Engineer: The target is the ribosomal silencing factor RsfS: MEYSAHDFAIKAAQIASELNCTDLVVLDLAGRSPATDFFVIGTGTSDRQMRTIADDIAEAGRKMGFGLFGRAGYEQGRWILLDFVTVVVHLFDSEYRQYYDLELLWGDAKKVDWEK

The starting design is a 68-residue minibinder: SAREIRREFLEALEGLMERFEREFERRERMSEEEWREIQREVARSMRDIFRGLVEELREEEEEERRRR

How does it sit?

Analyst: Two helices lie against the target. On helix 1, L10, E14 and M17 cover the target's strands, R6 forms a salt bridge with target D83, and F20 and F24 reach target Y96. Helix 2 runs from target Y99 past W79 and F39 to the P34 loop. No binder here has been made or tested; structures and outcomes alike are predictions.

Engineer: Binder M17 rests on target A72, W79 and L81, while R47 grazes target L104. Would M17V with R47F hurt binding?

Analyst: Yes, it's predicted to hurt, and no reliable pose emerges. Valine may be too short to cover that hydrophobic patch, though R47F could also matter.

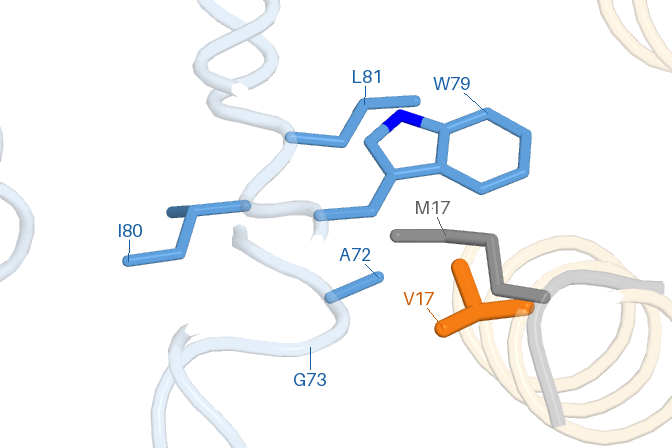
M17V near target A72, W79 and L81, with the old side chain gray, the new one orange and target residues blue. Throughout, dashed lines are the polar contacts of just the one model drawn; the text counts only contacts that most of the models share.

Engineer: How would R3S, M17A, E21R and L57I fare? Besides M17's patch, E21 meets target Q76, R3 brushes target F69, and L57 skims the P34 loop.

Analyst: Likely worse than the start, with uncertain placement. Alanine may leave the patch uncovered, but four mutations share the result.

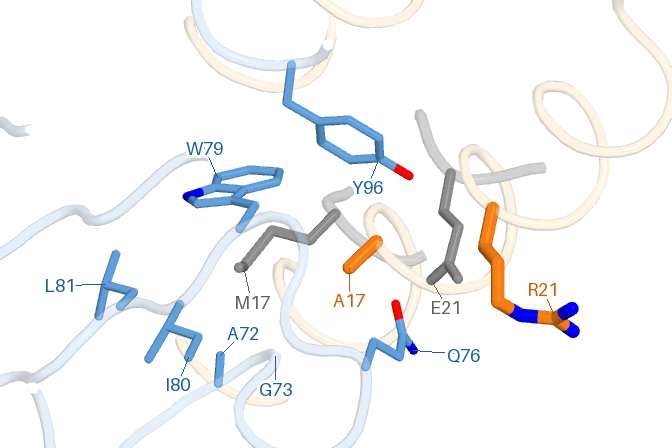
M17A and E21R near target A72, Q76 and W79.

Engineer: Binder L10 lies on target G70. Tighter or looser after L10A plus R47N, at the edge by target L104?

Analyst: Looser, by prediction, with no dependable pose. Glycine leaves a flat surface that leucine can cover and alanine perhaps cannot reach.

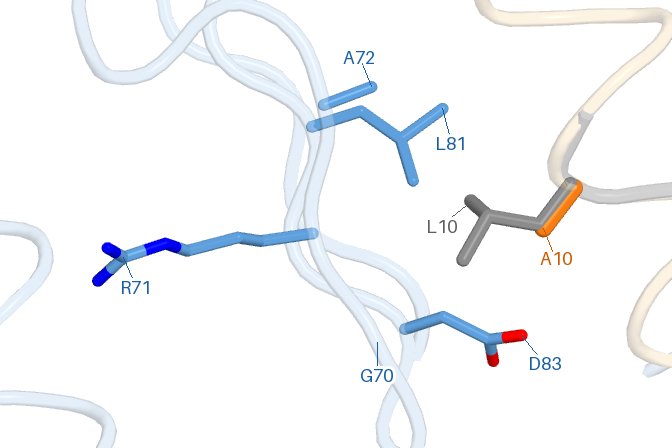
L10A laid onto the earlier design's pose, near target G70, L81 and D83.

Engineer: Binder E14 touches target A72, and R27 pairs with target E95 beside Y99. Are E14V and R27Y likely to make it stickier?

Analyst: No, likely less sticky. The new contacts are unresolved, but tyrosine cannot keep a salt bridge, which may contribute.

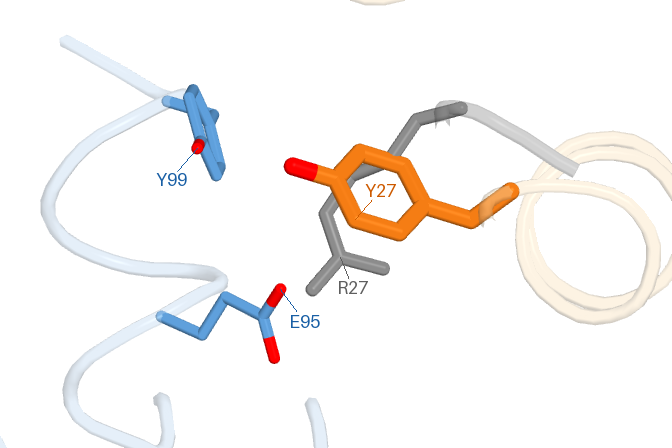
R27Y near target E95 and Y99.

Engineer: Binder E21 meets target Q76, and F50 meets target F39. Better or worse binding after E21D and F50Y?

Analyst: Better, the prediction says, so this becomes the running best. D21 keeps Q76 and hydrogen-bonds to target Y96. Y50 keeps F39, adds target W106 and hydrogen-bonds to target H90. Either mutation may help by adding a polar bond without sacrificing packing.

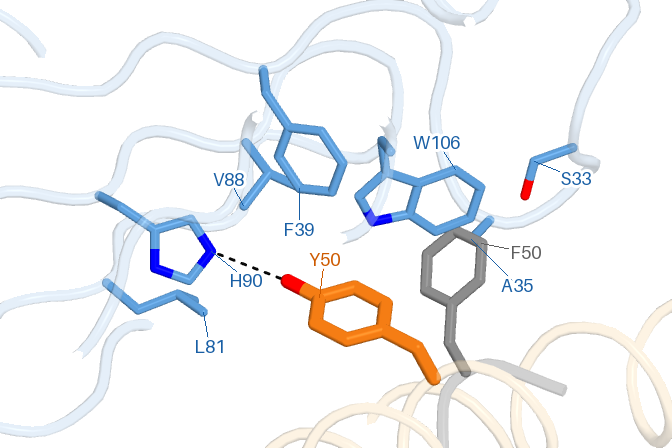
F50Y near target F39, H90 and W106.

Engineer: L10 now contacts target F69, G70 and D83, and R47 contacts target L105. Is the L10Q, R47S mutant a downgrade?

Analyst: Yes, a predicted downgrade, lacking a clear pose. Glutamine may be too polar for this strand surface, and serine too short for L105.

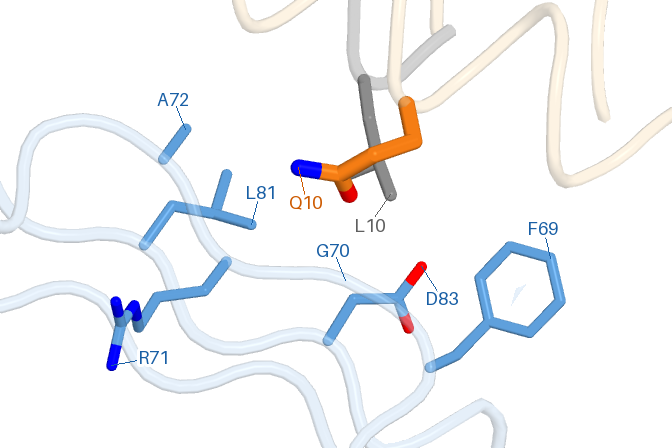
L10Q near target F69, G70 and D83.

Engineer: R27 now only grazes target Y99, while R58 leans on target P34. Would R27F with R58A hurt?

Analyst: Yes, it's expected to. Without a trustworthy pose the cause is unclear, though both mutations remove positive charge and alanine offers P34 little surface.

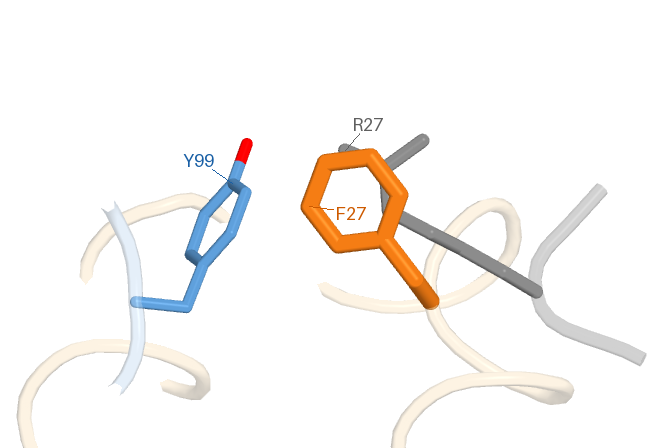
R27F near target Y99.

Engineer: M17 covers target A72 and W79, and M46 covers target W79, Y100 and L102. How would M17I with M46L fare?

Analyst: Likely far better than the running best, and both carry forward. I17 adds target G73, L46 sits against target W79 and L105, and binder L13 gains target L81. Branched side chains, less flexible than methionine, may fit around W79 more snugly, though neither mutation is isolated.

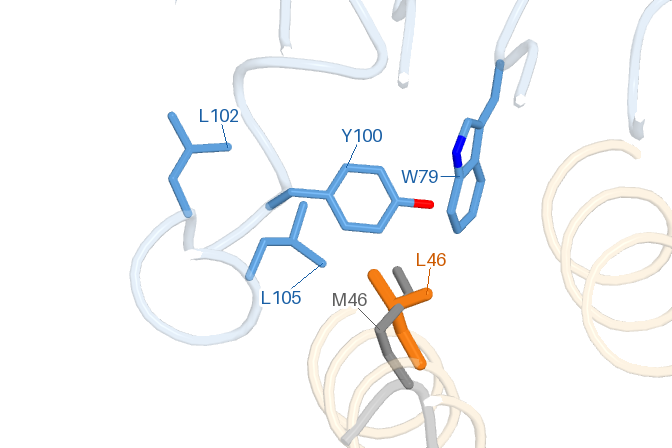
M46L near target W79, Y100, L102 and L105.

Engineer: D21 bonds to target Y96, and F24 touches target R78, E95, Y96 and Y99. Tighter or looser after D21Y and F24L?

Analyst: Looser, as modelled. Y21 bonds to the target backbone at G73, R78 and W79 but drops Y96, and L24 loses E95 and Y99. The new bonds apparently don't repay those losses.

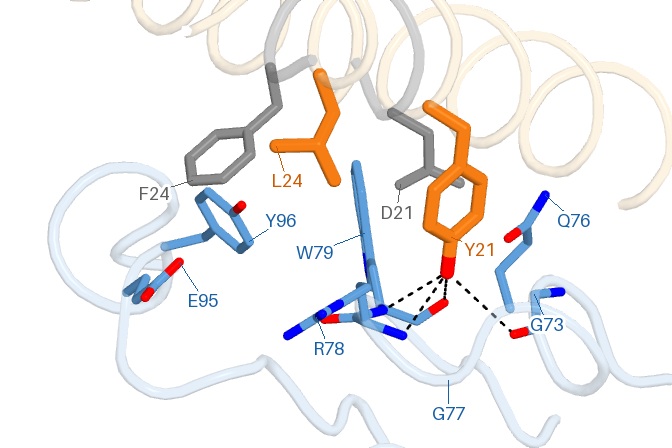
D21Y and F24L near target G73, R78, W79 and Y96.

Engineer: Would F9Y, L10A, L13Q and V42G make it stickier? F9 brushes target L81, L13 rests on it, L10 covers target G70, and V42 meets target W79 and Y100.

Analyst: No, likely far less sticky, with no settled pose. Shrinking hydrophobic side chains or making them polar probably strips the interface's core.

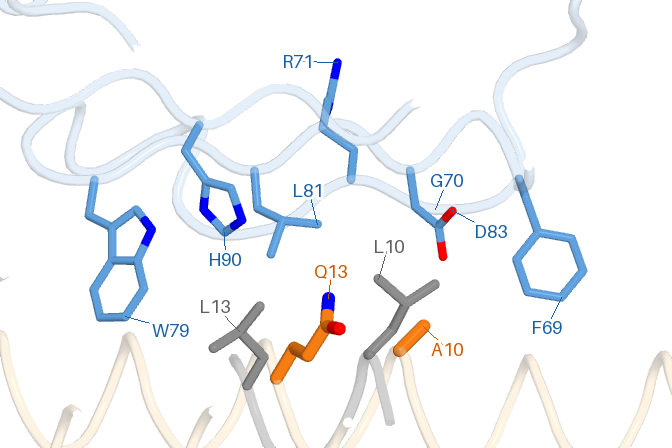
L10A and L13Q near target F69, G70 and L81.

Engineer: I17 touches target A72, G73 and W79, while F24 and Q39 both touch target Y99. Better or worse after I17L, F24W and Q39M?

Analyst: Far worse, by prediction. L17 loses G73 and W24 loses Y99, which M39 retains. Shape may matter, but such modest contact changes don't fully explain the drop.

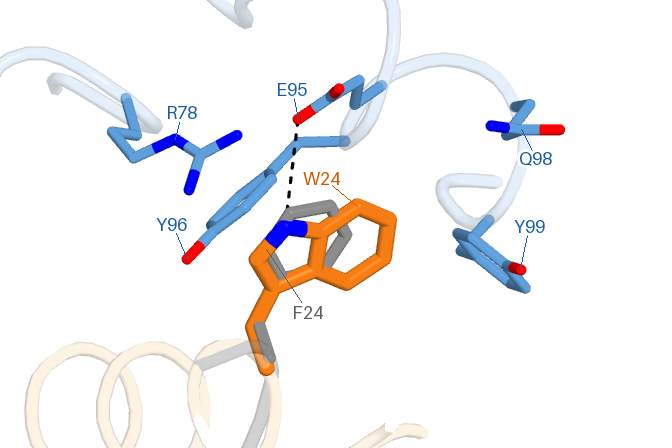
F24W near target R78, E95, Y96 and Y99.

Engineer: Is I17L with F20K, D21N and L53I a downgrade? I17 sits on target W79, F20 among target Y96, Y99 and Y100, D21 bonds to Y96, and L53 meets target A35.

Analyst: Yes, a large predicted downgrade, with no credible placement. Burying lysine's charge among the tyrosines is one plausible cause.

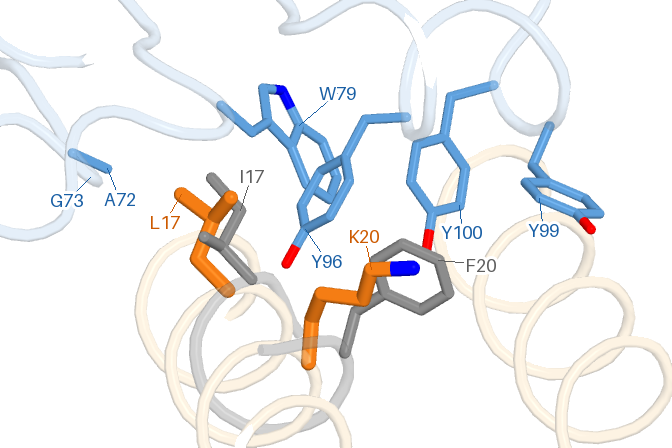
I17L and F20K near target W79, Y96, Y99 and Y100.

Engineer: Would F20V, F24H, D48R and V54I hurt? Both phenylalanines lie against the target's tyrosines, V54 touches target P34, and D48 has no steady partner.

Analyst: No, they're predicted to help, and all four join the running best. V20 contacts target W79 and Y96, H24 hydrogen-bonds to target E95, and I54 adds target W106, while R48 stays free. Smaller residues may settle better against the tyrosines, but the credit can't be divided.

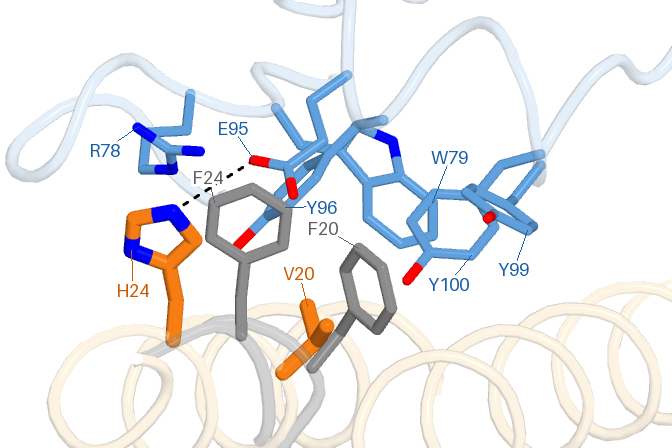
F24H and F20V near target R78, W79, E95 and Y96.

Engineer: D21 still meets target Q76 and Y96, and A43 touches target Y100. How would D21N with A43R fare?

Analyst: Likely far worse than the running best. N21 keeps both contacts and R43 bonds to target Y99's backbone, while binder V20 loses target W79 and binder R27 its salt bridge to target E95. Removing a negative charge near target R78 might matter, but the contacts give no clear explanation.

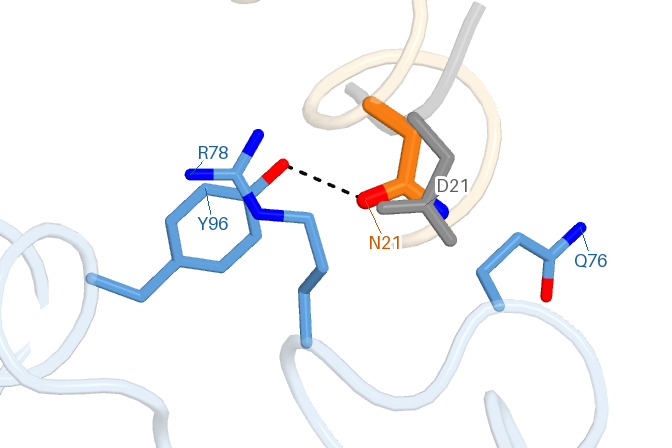
D21N near target Q76, R78 and Y96.

Engineer: I17 covers target A72 and W79; Q39 touches target Y99 and bonds to Y100. Tighter or looser after I17V and Q39G?

Analyst: Much looser is the expectation, and the pose is uncertain. Valine offers less packing, while glycine removes a bonding side chain and may weaken helix 2.

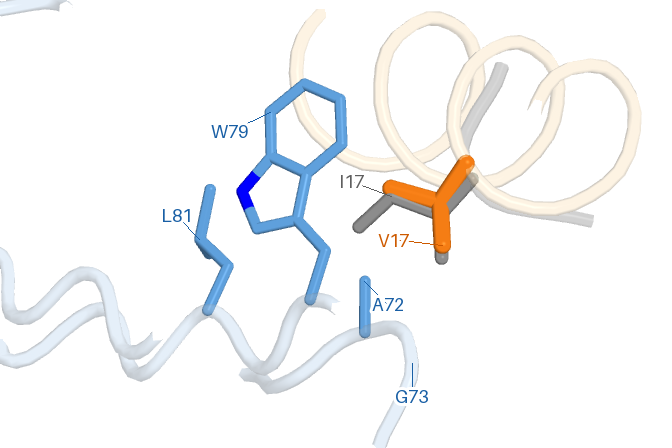
I17V near target A72 and W79.

Engineer: R3 touches target F69, E14 target A72, and L57 target P34, which E61 only skims. Are R3K, E14H, L57E and E61Q likely to make it stickier?

Analyst: No, likely much less sticky. H14 spreads over target G70, R71, A72 and L81, but K3 and Q61 lack steady partners and E57 merely grazes the loop. Binder L13 loses target W79 and L81, suggesting that helix 1 shifts.

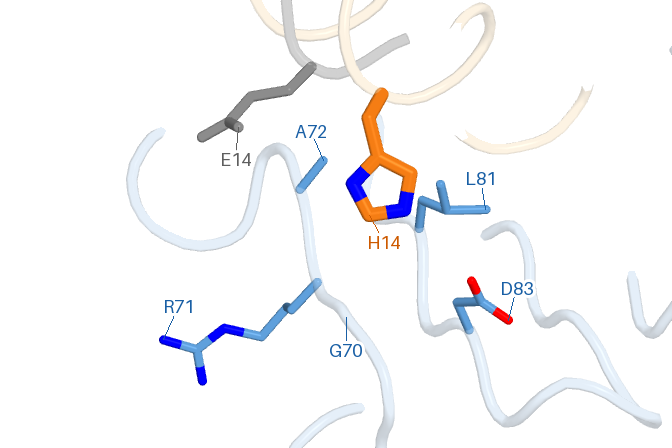
E14H near target G70, R71, A72 and L81.

Engineer: L10 meets target F69 and D83, and R27 pairs with target E95. Better or worse after L10F and R27H?

Analyst: Worse, as computed. F10 moves onto target G70, R71, A72 and L81, and H27 loses the salt bridge. Binder L13 loses target W79 and binder I17 loses target A72, so the ring may displace its neighbours.

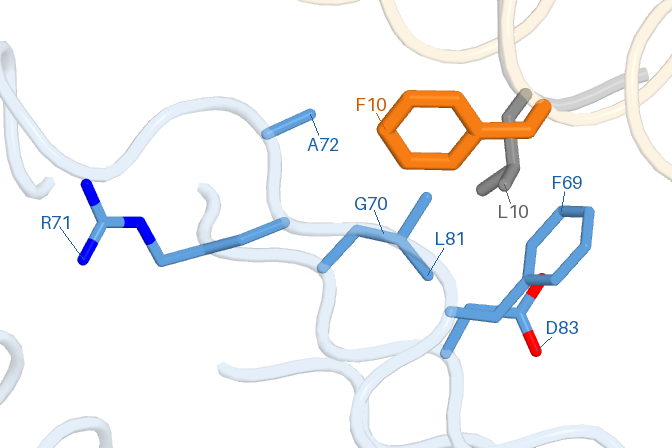
L10F near target G70, R71, A72 and L81.

Engineer: Is L10Y with W35V and I54T a downgrade? Besides L10's strand contacts, W35 bonds to target E95, and I54 touches target P34 and W106.

Analyst: Yes, a steep predicted downgrade. Y10 bonds to target R71's backbone, but binder L13 and I17 suffer the same losses, again suggesting crowding. V35 trades E95 for target Y99, and T54 trades W106 for a bond to target S33, so lost packing may contribute.

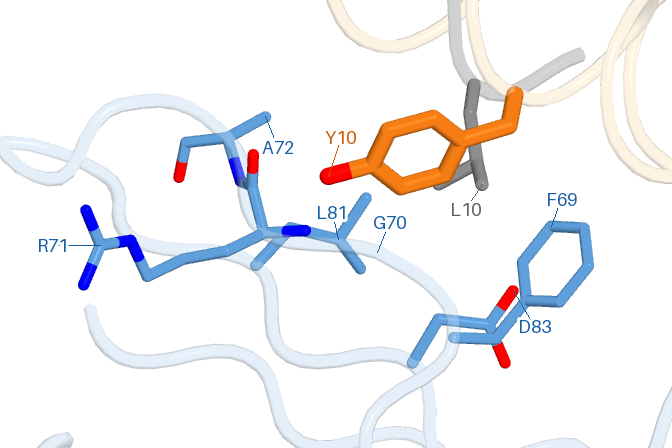
L10Y near target G70, R71 and L81.

Engineer: L13 rests on target W79 and L81, V42 on target W79 and Y100, and A43 on Y100. Would L13M, V42L and A43Q hurt?

Analyst: No, they're predicted to help, giving a new running best. M13 keeps both partners, L42 keeps Y100, and Q43 adds a bond to target Y99's backbone. Binder F9, L10 and E14 gain target L81, G70 and G73 respectively. Better seating may outweigh losses elsewhere, including binder R27's salt bridge.

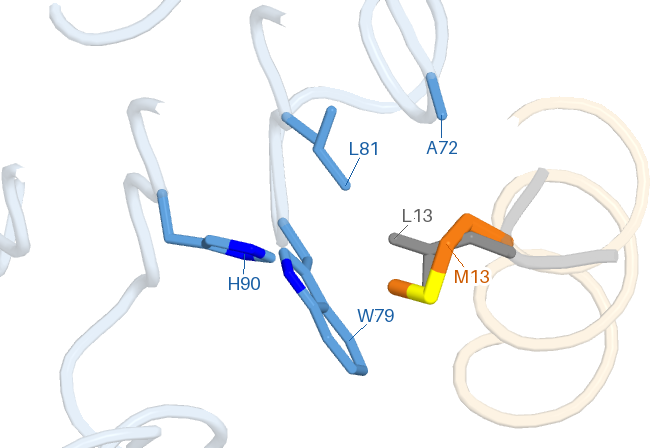
L13M near target W79 and L81.

Engineer: Which design is best overall?

Analyst: That one, predicted to bind far better than the start, with a confidently modelled interface. It carries L13M, M17I, F20V, E21D, F24H, V42L, A43Q, M46L, D48R, F50Y and V54I.

Its sequence is: SAREIRREFLEAMEGLIERVDREHERRERMSEEEWREIQRELQRSLRRIYRGLIEELREEEEEERRRR

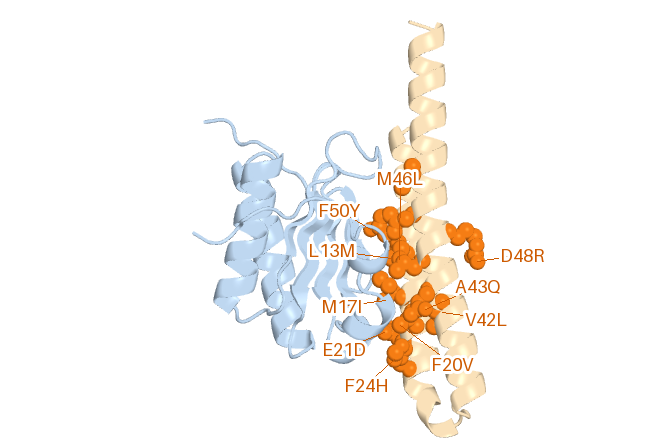
The final complex, with the target pale blue, the binder pale orange and side chains that differ from the start as orange spheres.

Engineer: What does this target want from a binder?

Analyst: The predictions favor a fitted hydrophobic core: binder L10 over target F69 and G70, and binder M13, I17, V20 and L46 around target W79. Around it they favor polar anchors: R6 to target D83, D21 to target Y96, H24 to target E95, Q39 and Q43 to target Y100 and Y99, and Y50 to target H90. Aliphatic residues at binder 53, 54 and 57 cover the P34 loop.

They disfavor mutants with small, polar or aromatic residues at binder 10, alanine, valine or leucine at 17, lysine at 20, or asparagine or tyrosine at 21. Because the mutations come in groups, each preference is an inference. Across them, added hydrogen bonds look most useful when the core packing survives.